The target is immunity protein 51 of a polymorphic toxin system from Actinomycetes. The binding site lies mainly on its beta strands and neighbouring loops.

Target sequence: MSQDSSSARSRAVRVDDTGVRRQLADGSEESVTWSDLSAVVIRVIPEGPWDEDVFFMLAGSDGAGTAVPSGDPAADALLERLQMLPGFDHDKFVEAMTTDADEAYVVWKASDRTS

The binder is a 126-residue nanobody, starting from this sequence: AVQLQASGGGFVQPGGSLRLSCAASGFTISDYAMGWFRQAPGKEREFVSAINSYVDLTYYADSVKGRFTISRDNSKNTVYLQMNSLRAEDTATYYCARPKEYGFGFNIYDESSWVWGQGTQVTVSS

Predicted structure:
Amino acid sequence: MSQDSSSARSRAVRVDDTGVRRQLADGSEESVTWSDLSAVVIRVIPEGPWDEDVFFMLAGSDGAGTAVPSGDPAADALLERLQMLPGFDHDKFVEAMTTDADEAYVVWKASDRTS
Amino acid sequence: AVQLQASGGGFVQPGGSLRLSCAASGFTISDYAMGWFRQAPGKEREFVSAINSYVDLTYYADSVKGRFTISRDNSKNTVYLQMNSLRAEDTATYYCARPKEYGFGFNIYDESSWVWGQGTQVTVSS
Repeated sequence: MSQDSSSARSRAVRVDDTGVRRQLADGSEESVTWSDLSAVVIRVIPEGPWDEDVFFMLAGSDGAGTAVPSGDPAADALLERLQMLPGFDHDKFVEAMTTDADEAYVVWKASDRTS
Repeated sequence: AVQLQASGGGFVQPGGSLRLSCAASGFTISDYAMGWFRQAPGKEREFVSAINSYVDLTYYADSVKGRFTISRDNSKNTVYLQMNSLRAEDTATYYCARPKEYGFGFNIYDESSWVWGQGTQVTVSS
């Protein structure tokens, strides 16, 4: 059942102290650094492609962006970092993770930080 | 078929304003980042502005910051570029574009990663 999940995915997501990187199937890379992170959106796509319903979408200030499926092995590390962001909307996050609606939930923006 | 049609160009004196529109068909603009690029004669196409697909994050080239404002109206499937304080160096054909990939980031340096529309001419001259 689970023996080919990683091979079907063929790409890696890495979360570290500098940011998030996702290597795409064609060998290119999407990345967003924590210092450049501008918004976090939870995109819910019921019955979406790739057998994934929920994506953590990260947008940077220079057009950088990537998406991490909620089922990705790196998702727990990602969420740990995101939930420490000042102004992260935990209530919207819970709503996004419990809904079956086809929607996008903005759970964080850099403008929500206190100076 | 995906189509992007830019319009609203024209002749304007330095210091003037124009508003460009980009009508999209064949896809829903709310699902994509949208961008404006421009190309002056004899120059390479350059990035002007972009707006994110799910939030109102906007991006501007340094040369247009404070003068240009990108916006969109999802109900009209249309993206706008308000251009104020126009200068001669803003003279170019302006194109709107959409990334090929659904709903994710974009790369302003890779022309092959975008779907391009028809351009509209902006000429700033005294």

Numbering runs sequentially along each chain and follows no antibody scheme. Nothing here is measured: every structure and every effect on binding is a computed prediction.

## Variant 1

What's the verdict on p.Tyr54Phe/p.Phe106Leu? Unfavourable, with weaker predicted binding than the starting design.

Binder Tyr54, in CDR2, originally rests against target Val41, Arg43, Met57 and Ala104 and hydrogen-bonds to Arg43. Binder Phe106, in CDR3, lies against target Gly63, and their backbones share a hydrogen bond. The edits remove a hydroxyl and an aromatic ring, respectively. Either loss could matter, but the variant cannot be placed reliably on the target.

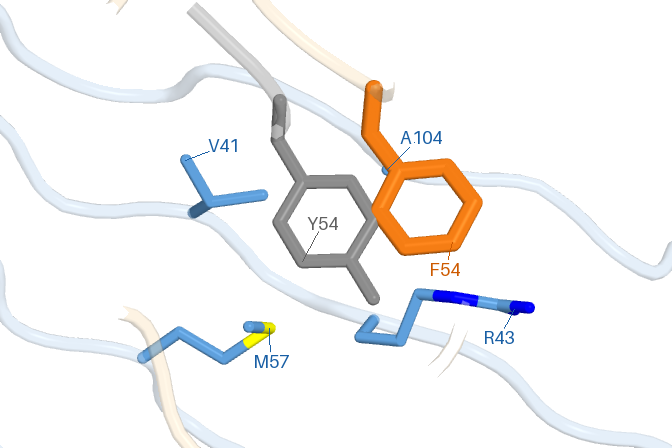
The p.Tyr54Phe edit, with the old side chain gray, the new one orange, and target Val41, Arg43, Met57 and Ala104 blue. Dashes in these pictures mark polar contacts in a single prediction; only those that persist from model to model count as bonds in the text.

## Variant 2

What does p.Val55Tyr/p.Phe104Tyr do to affinity for the target? It is predicted to reduce it sharply.

Binder Val55 sits against target Ala39 and Val106, and binder Phe104 against target Met57. Tyrosines add bulk and polar hydroxyls that may suit these nonpolar surfaces poorly, though there is no dependable structure to confirm this.

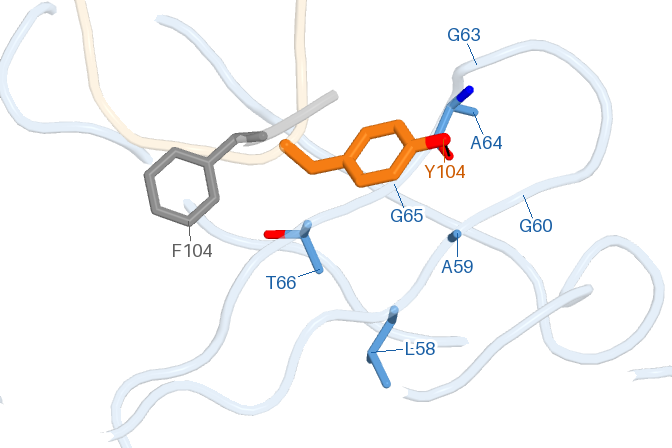
The p.Phe104Tyr edit beside target Leu58, Ala59, Gly65 and Thr66.

## Variant 3

How would you describe the impact of p.Gly105Ser/p.Trp114Tyr on binding? Negative, according to the prediction.

Binder Gly105 only grazes target Gly63 and Gly65, and binder Trp114 makes no lasting target contact. With the variant's placement uncertain, the contacts do not explain the loss.

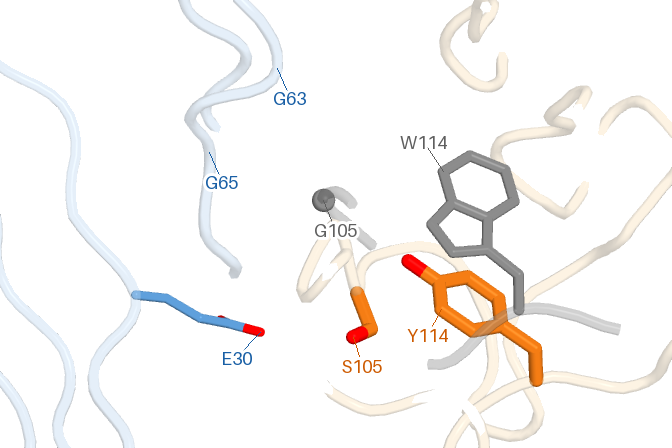
The p.Gly105Ser/p.Trp114Tyr edits with target Glu30, Gly63 and Gly65.

## Variant 4

I need a binder at least as good as the best design so far. Does p.Tyr54Asp/p.Phe104Ile clear that bar? No, its predicted binding falls short.

Aspartate might seem a partner for target Arg43, but it gives up the ring that binder Tyr54 lays across largely nonpolar neighbours. Isoleucine also reshapes the side chain facing target Met57. No clear binding arrangement emerges, so the cause stays open.

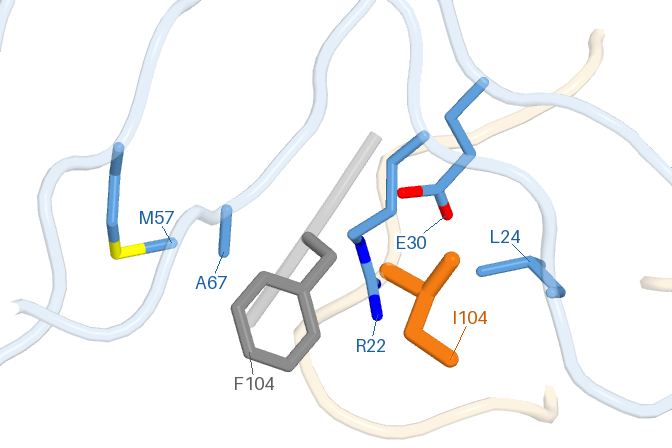
The p.Phe104Ile edit, overlaid on the earlier design's pose, with target Leu24, Glu30, Met57 and Ala67.

## Variant 5

Assuming the p.Gly105Arg/p.Phe106Ile variant were built, would it beat the best design so far? Probably not; it is expected to bind far more weakly.

A long, charged side chain and a branched one replace the glycine and ring beside target Gly63. They might disturb the backbone hydrogen bond there, but the modelled complex is too uncertain to tell.

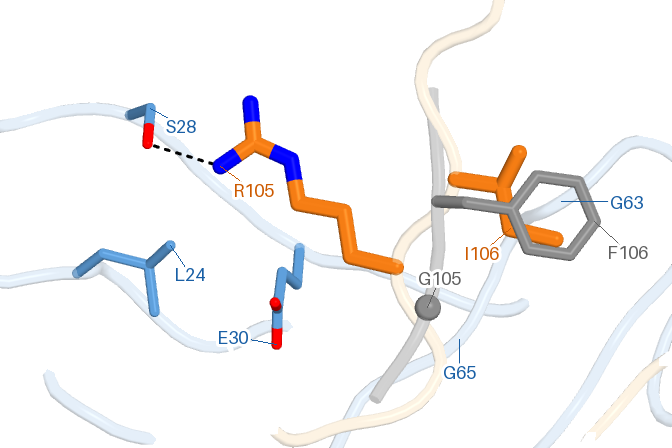
The p.Gly105Arg/p.Phe106Ile edits with target Leu24, Ser28, Glu30, Gly63 and Gly65.

## Variant 6

Is the nanobody a worse binder after p.Gly105Thr? Yes, it is predicted to bind worse.

The original glycine merely brushes target Gly63 and Gly65. Branched threonine may restrict the loop's shape or crowd this close approach, although its own contacts cannot be assigned.

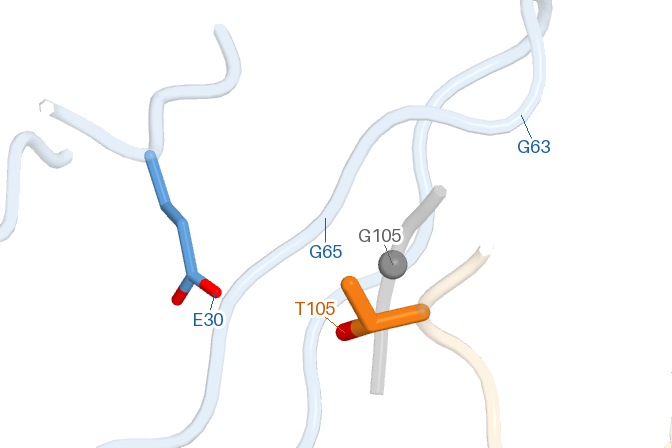
The p.Gly105Thr edit near target Glu30, Gly63 and Gly65.

## Variant 7

What's the verdict on p.Tyr59Ala? Strongly unfavourable, with much weaker predicted binding.

Binder Tyr59, in CDR2, hydrogen-bonds to the backbone of target Gly60 and leans on target Ser61 and Asp62. Alanine is probably too short to reach that loop, and the variant finds no convincing fit.

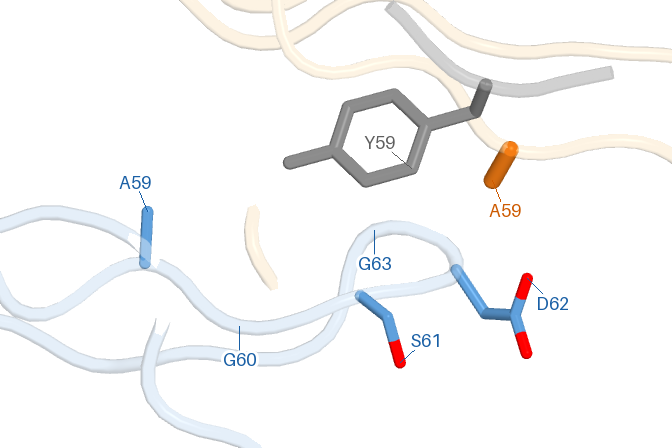
The p.Tyr59Ala edit beside target Ala59 through Gly63.

## Variant 8

What does p.Asp31Lys/p.Phe106Leu do to affinity? It greatly reduces the computed affinity.

Binder Asp31, in CDR1, lies just within reach of target Arg43, which could repel a lysine. The ring against target Gly63 disappears as well. The new geometry is unresolved, and neither edit can be blamed alone.

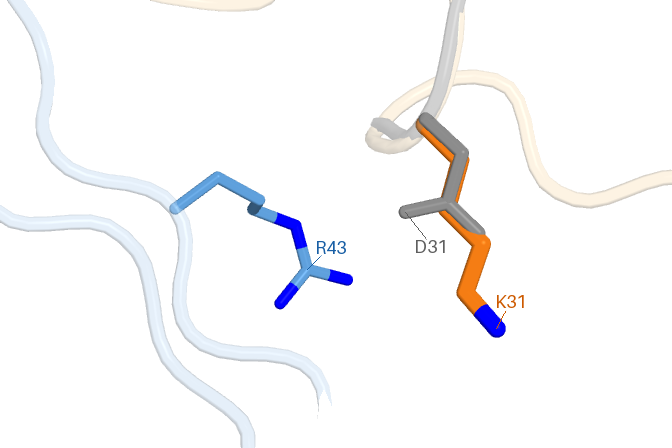
The p.Asp31Lys edit, overlaid on the earlier design's pose, with target Arg43.

## Variant 9

How would you describe the impact of p.Phe106Ser on binding? It is expected to be negative.

Serine could in principle keep the backbone hydrogen bond to target Gly63, so the loss suggests that the phenylalanine ring itself helps. No trustworthy structure of the variant is available. The starting design remains the best design so far.

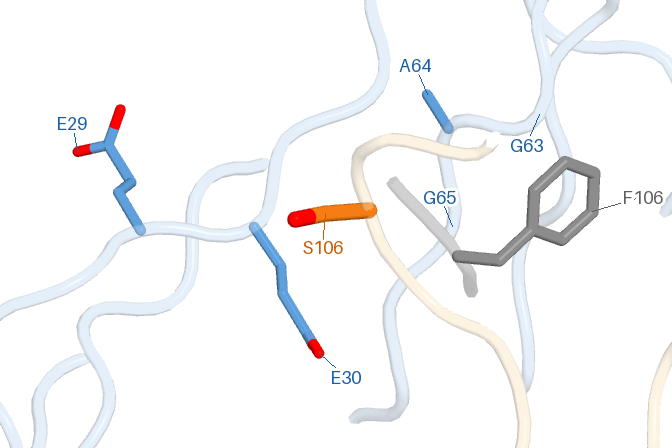
The p.Phe106Ser edit, overlaid on the earlier design's pose, with target Glu30, Gly63, Ala64 and Gly65.

## Variant 10

Does p.Glu101Arg/p.Tyr102Phe at least match the best design so far? Yes, and it surpasses it in predicted binding.

In CDR3, binder Glu101 has no stable partner, whereas Arg101 forms salt bridges with target Asp26 and Glu30, hydrogen-bonds to Ser28 and touches Ala8 and Leu24. Reversing the charge plausibly suits this acidic patch.

Binder Tyr102 only skims target Arg43 and Ile45, while the less polar Phe102 settles among target Ile45, Phe55, Met57 and Ala67. The salt bridge from binder Asp56 to target Lys109 is lost. Either edit may contribute to the gain, and both are carried forward.

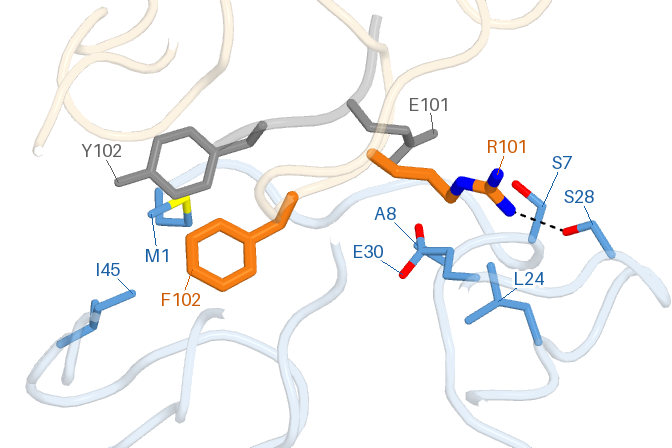
The p.Glu101Arg/p.Tyr102Phe edits with target Ala8, Leu24, Ser28, Glu30 and Ile45.

## Variant 11

If built, would p.Phe102Tyr/p.Gly105Ser beat the best design so far? Probably not; they are predicted to be about even.

Binder Tyr102 keeps only target Met57 from the hydrophobic cluster, and binder Arg101 loses target Ala8. Meanwhile, binder Ser105 hydrogen-bonds to target Glu30 and meets Gly65, and binder Phe106 gains target Asp62. Gains and losses may cancel. Neither edit is kept.

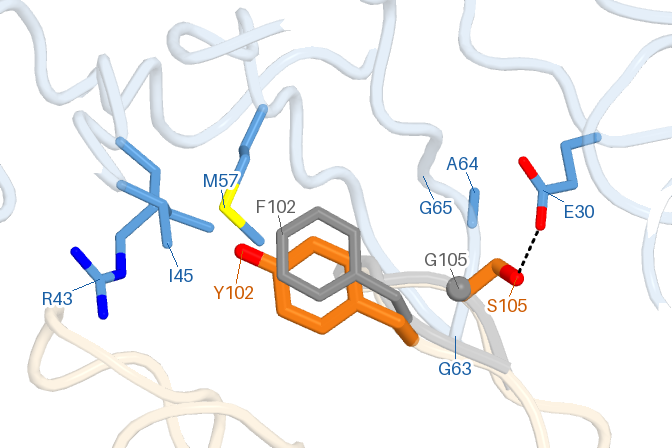
The p.Phe102Tyr/p.Gly105Ser edits with target Glu30, Ile45, Met57 and Gly65.

## Variant 12

Is the nanobody a worse binder after p.Ser53Ala/p.Leu57Phe? No, it is predicted to bind better.

In CDR2, binder Leu57 reaches only target Ser38, while Phe57 also covers Ala39, Lys109 and Arg113. A broad ring can lie along the hydrocarbon stems of such basic residues. Binder Tyr59 gains a hydrogen bond to target Arg113 and loses Ser61. Binder position 53 has no persistent contact before or after, though it could act indirectly. Both edits are carried forward.

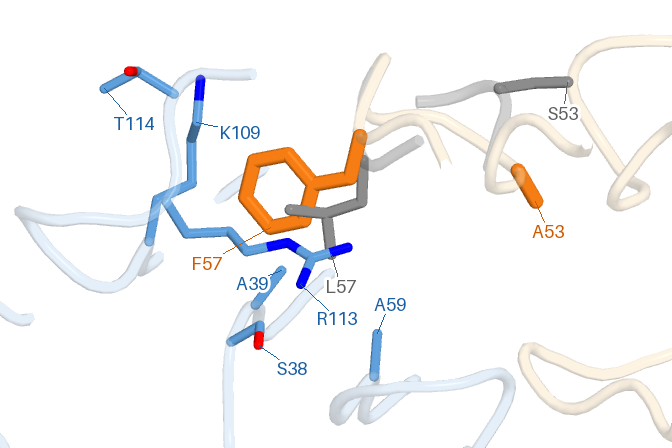
The p.Ser53Ala/p.Leu57Phe edits with target Ser38, Ala39, Lys109 and Arg113.

## Variant 13

What's the verdict on p.Phe104Val? Favourable: predicted binding improves.

Binder Phe104 by now contacts target Val41, Met57, Leu58, Ala59 and Gly65; valine retains Met57, Ala59 and Gly65. Binder Phe102 gains target Trp50, while binder Tyr59 loses its hydrogen bond to target Arg113. The smaller side chain may let CDR3 sit more comfortably on the hydrophobic surface. This edit is carried forward.

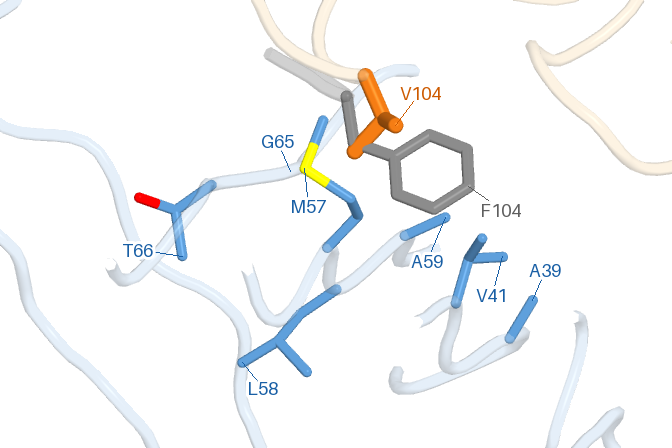
The p.Phe104Val edit with target Val41, Met57, Leu58, Ala59 and Gly65.

## Variant 14

What does p.Tyr54Phe alone do to affinity? It is predicted to reduce it.

The ring still rests on target Val41, Arg43, Met57 and Ala104, but the hydrogen bond to Arg43 is gone. Since only a hydroxyl is removed, that bond is the likely reason to prefer tyrosine.

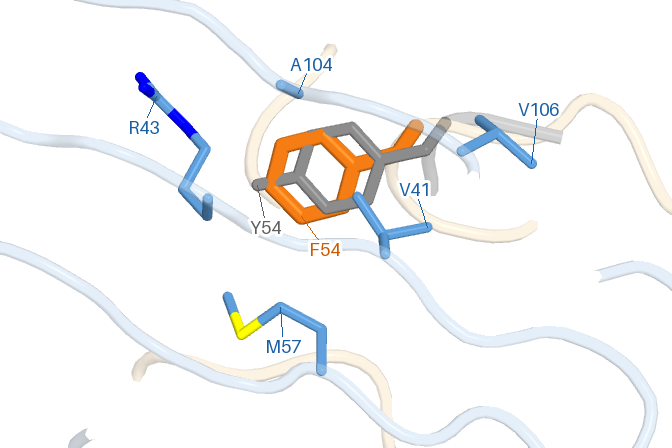
The p.Tyr54Phe edit with target Val41, Arg43, Met57, Ala104 and Val106.

## Variant 15

How would you describe the impact of p.Tyr59Val on binding? Negative, as modelled.

Both side chains touch target Asp62. Elsewhere, binder Phe106 gains that same aspartate, and binder Val55 loses target Lys109. These small shifts do not clearly explain the decline, although the earlier alanine result also favours tyrosine.

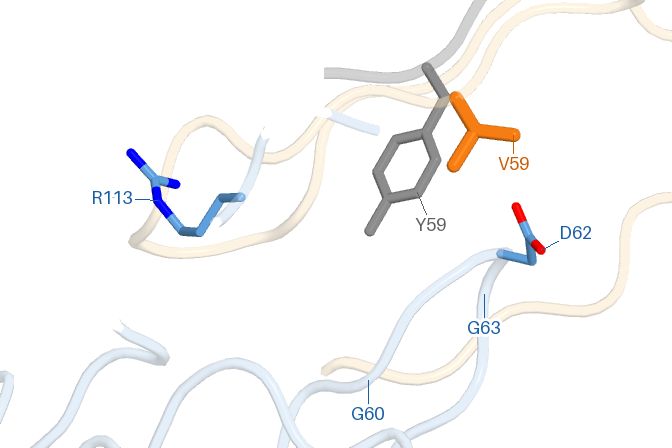
The p.Tyr59Val edit with target Gly60, Asp62, Gly63 and Arg113.

## Variant 16

With the best design so far as the bar, does p.Tyr54Phe/p.Phe57Leu clear it? No, its predicted binding falls far short.

The hydrogen bond to target Arg43 disappears again, and binder Leu57 keeps target Ser38 but misses Lys109 and Arg113. Binder Val55 also loses target Lys109, although binder Tyr59 regains its bond to the backbone of target Gly60. The drop exceeds that of p.Tyr54Phe alone, suggesting that the binder's Phe57 ring contributes.

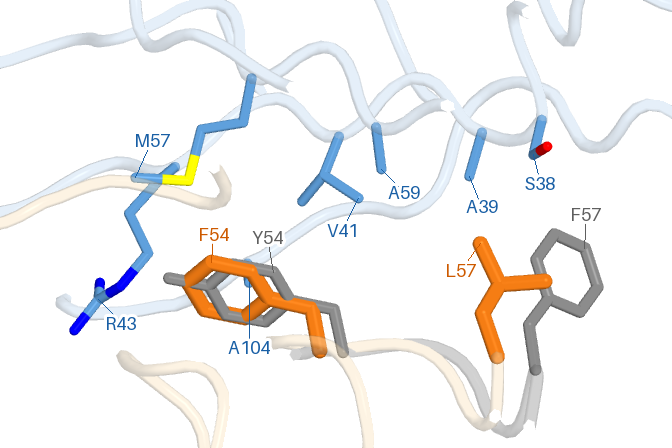
The p.Tyr54Phe/p.Phe57Leu edits with target Ser38, Ala39, Val41, Arg43 and Met57.

## Variant 17

Assuming p.Phe57Leu/p.Tyr59Val were built, would it beat the best design so far? Probably not; weaker binding is expected.

Binder Val59 still touches target Asp62, but binder Leu57 gives up target Lys109 and Arg113. That lost packing may hurt, yet p.Tyr59Val alone fares similarly, so leucine's share is unclear.

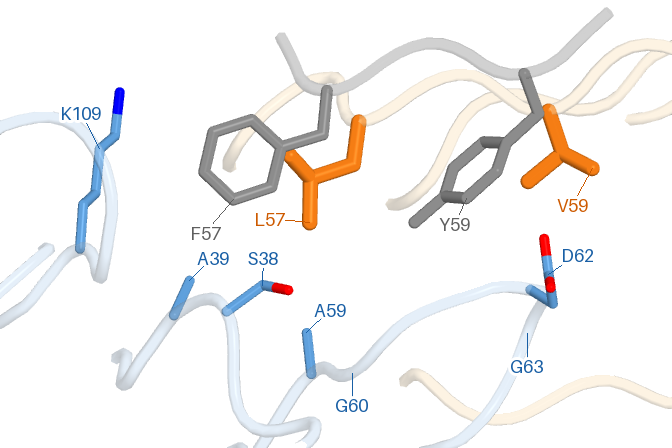
The p.Phe57Leu/p.Tyr59Val edits with target Ser38, Gly60, Asp62 and Lys109.

## Variant 18

Is the nanobody a worse binder after p.Gly105Leu/p.Phe106Gln? Yes, it is predicted to bind far worse.

Binder Leu105 presses on target Ala59, Gly63 and Ala64, where glycine makes little contact. Binder Gln106, however, meets target Glu30 and loses both the packing and the backbone bond with Gly63. Binder Val55 loses target Ala39 and Lys109, and binder Val104 loses target Gly65, suggesting a disturbance that spreads across the interface.

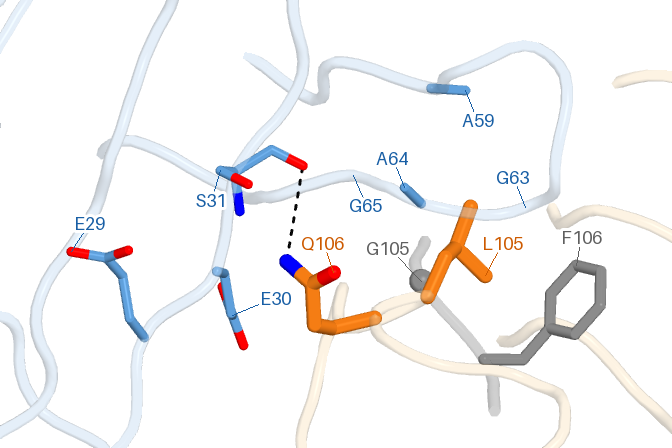
The p.Gly105Leu/p.Phe106Gln edits with target Glu30, Ala59, Gly63, Ala64 and Gly65.

## The resulting design

The overall best is variant 13, which carries p.Ser53Ala/p.Leu57Phe/p.Glu101Arg/p.Tyr102Phe/p.Phe104Val and is predicted to bind far better than the starting design.

Its sequence: AVQLQASGGGFVQPGGSLRLSCAASGFTISDYAMGWFRQAPGKEREFVSAINAYVDFTYYADSVKGRFTISRDNSKNTVYLQMNSLRAEDTATYYCARPKRFGVGFNIYDESSWVWGQGTQVTVSS

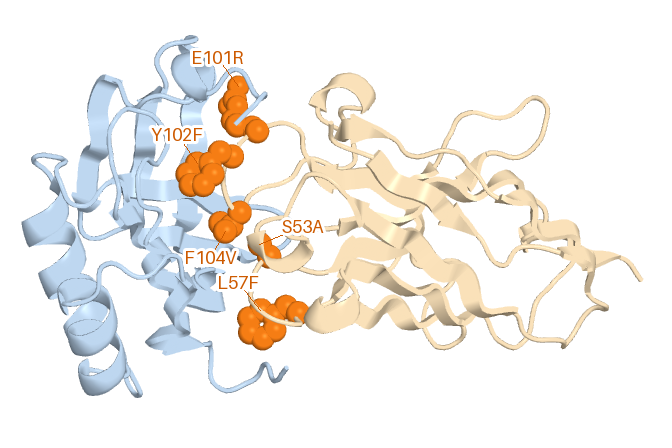
The whole final complex, with the target pale blue, the binder pale orange and side chains that differ from the start as orange spheres.

In CDR3, the predictions favour a positive Arg101 facing target Asp26 and Glu30, together with a nonpolar Phe102 among target Ile45, Trp50, Phe55 and Met57. They prefer a compact binder Val104 to phenylalanine, and retain binder Phe106 with its backbone bond to target Gly63.

In CDR2, they favour binder Tyr54 with its hydroxyl for target Arg43, an aromatic binder Phe57 against target Lys109 and Arg113, and binder Tyr59 beside target Asp62. Binder Val55 supplies nonpolar packing and binder Asp31 ends up in a salt bridge with target Arg43, though neither is tested alone.

The predictions argue against removing the binder's Tyr54 hydroxyl or trading its rings at 57, 59 or 106 for smaller side chains. At binder position 105, serine is tolerated in one pairing, but every variant with a larger residue fares worse, so glycine remains the safest choice.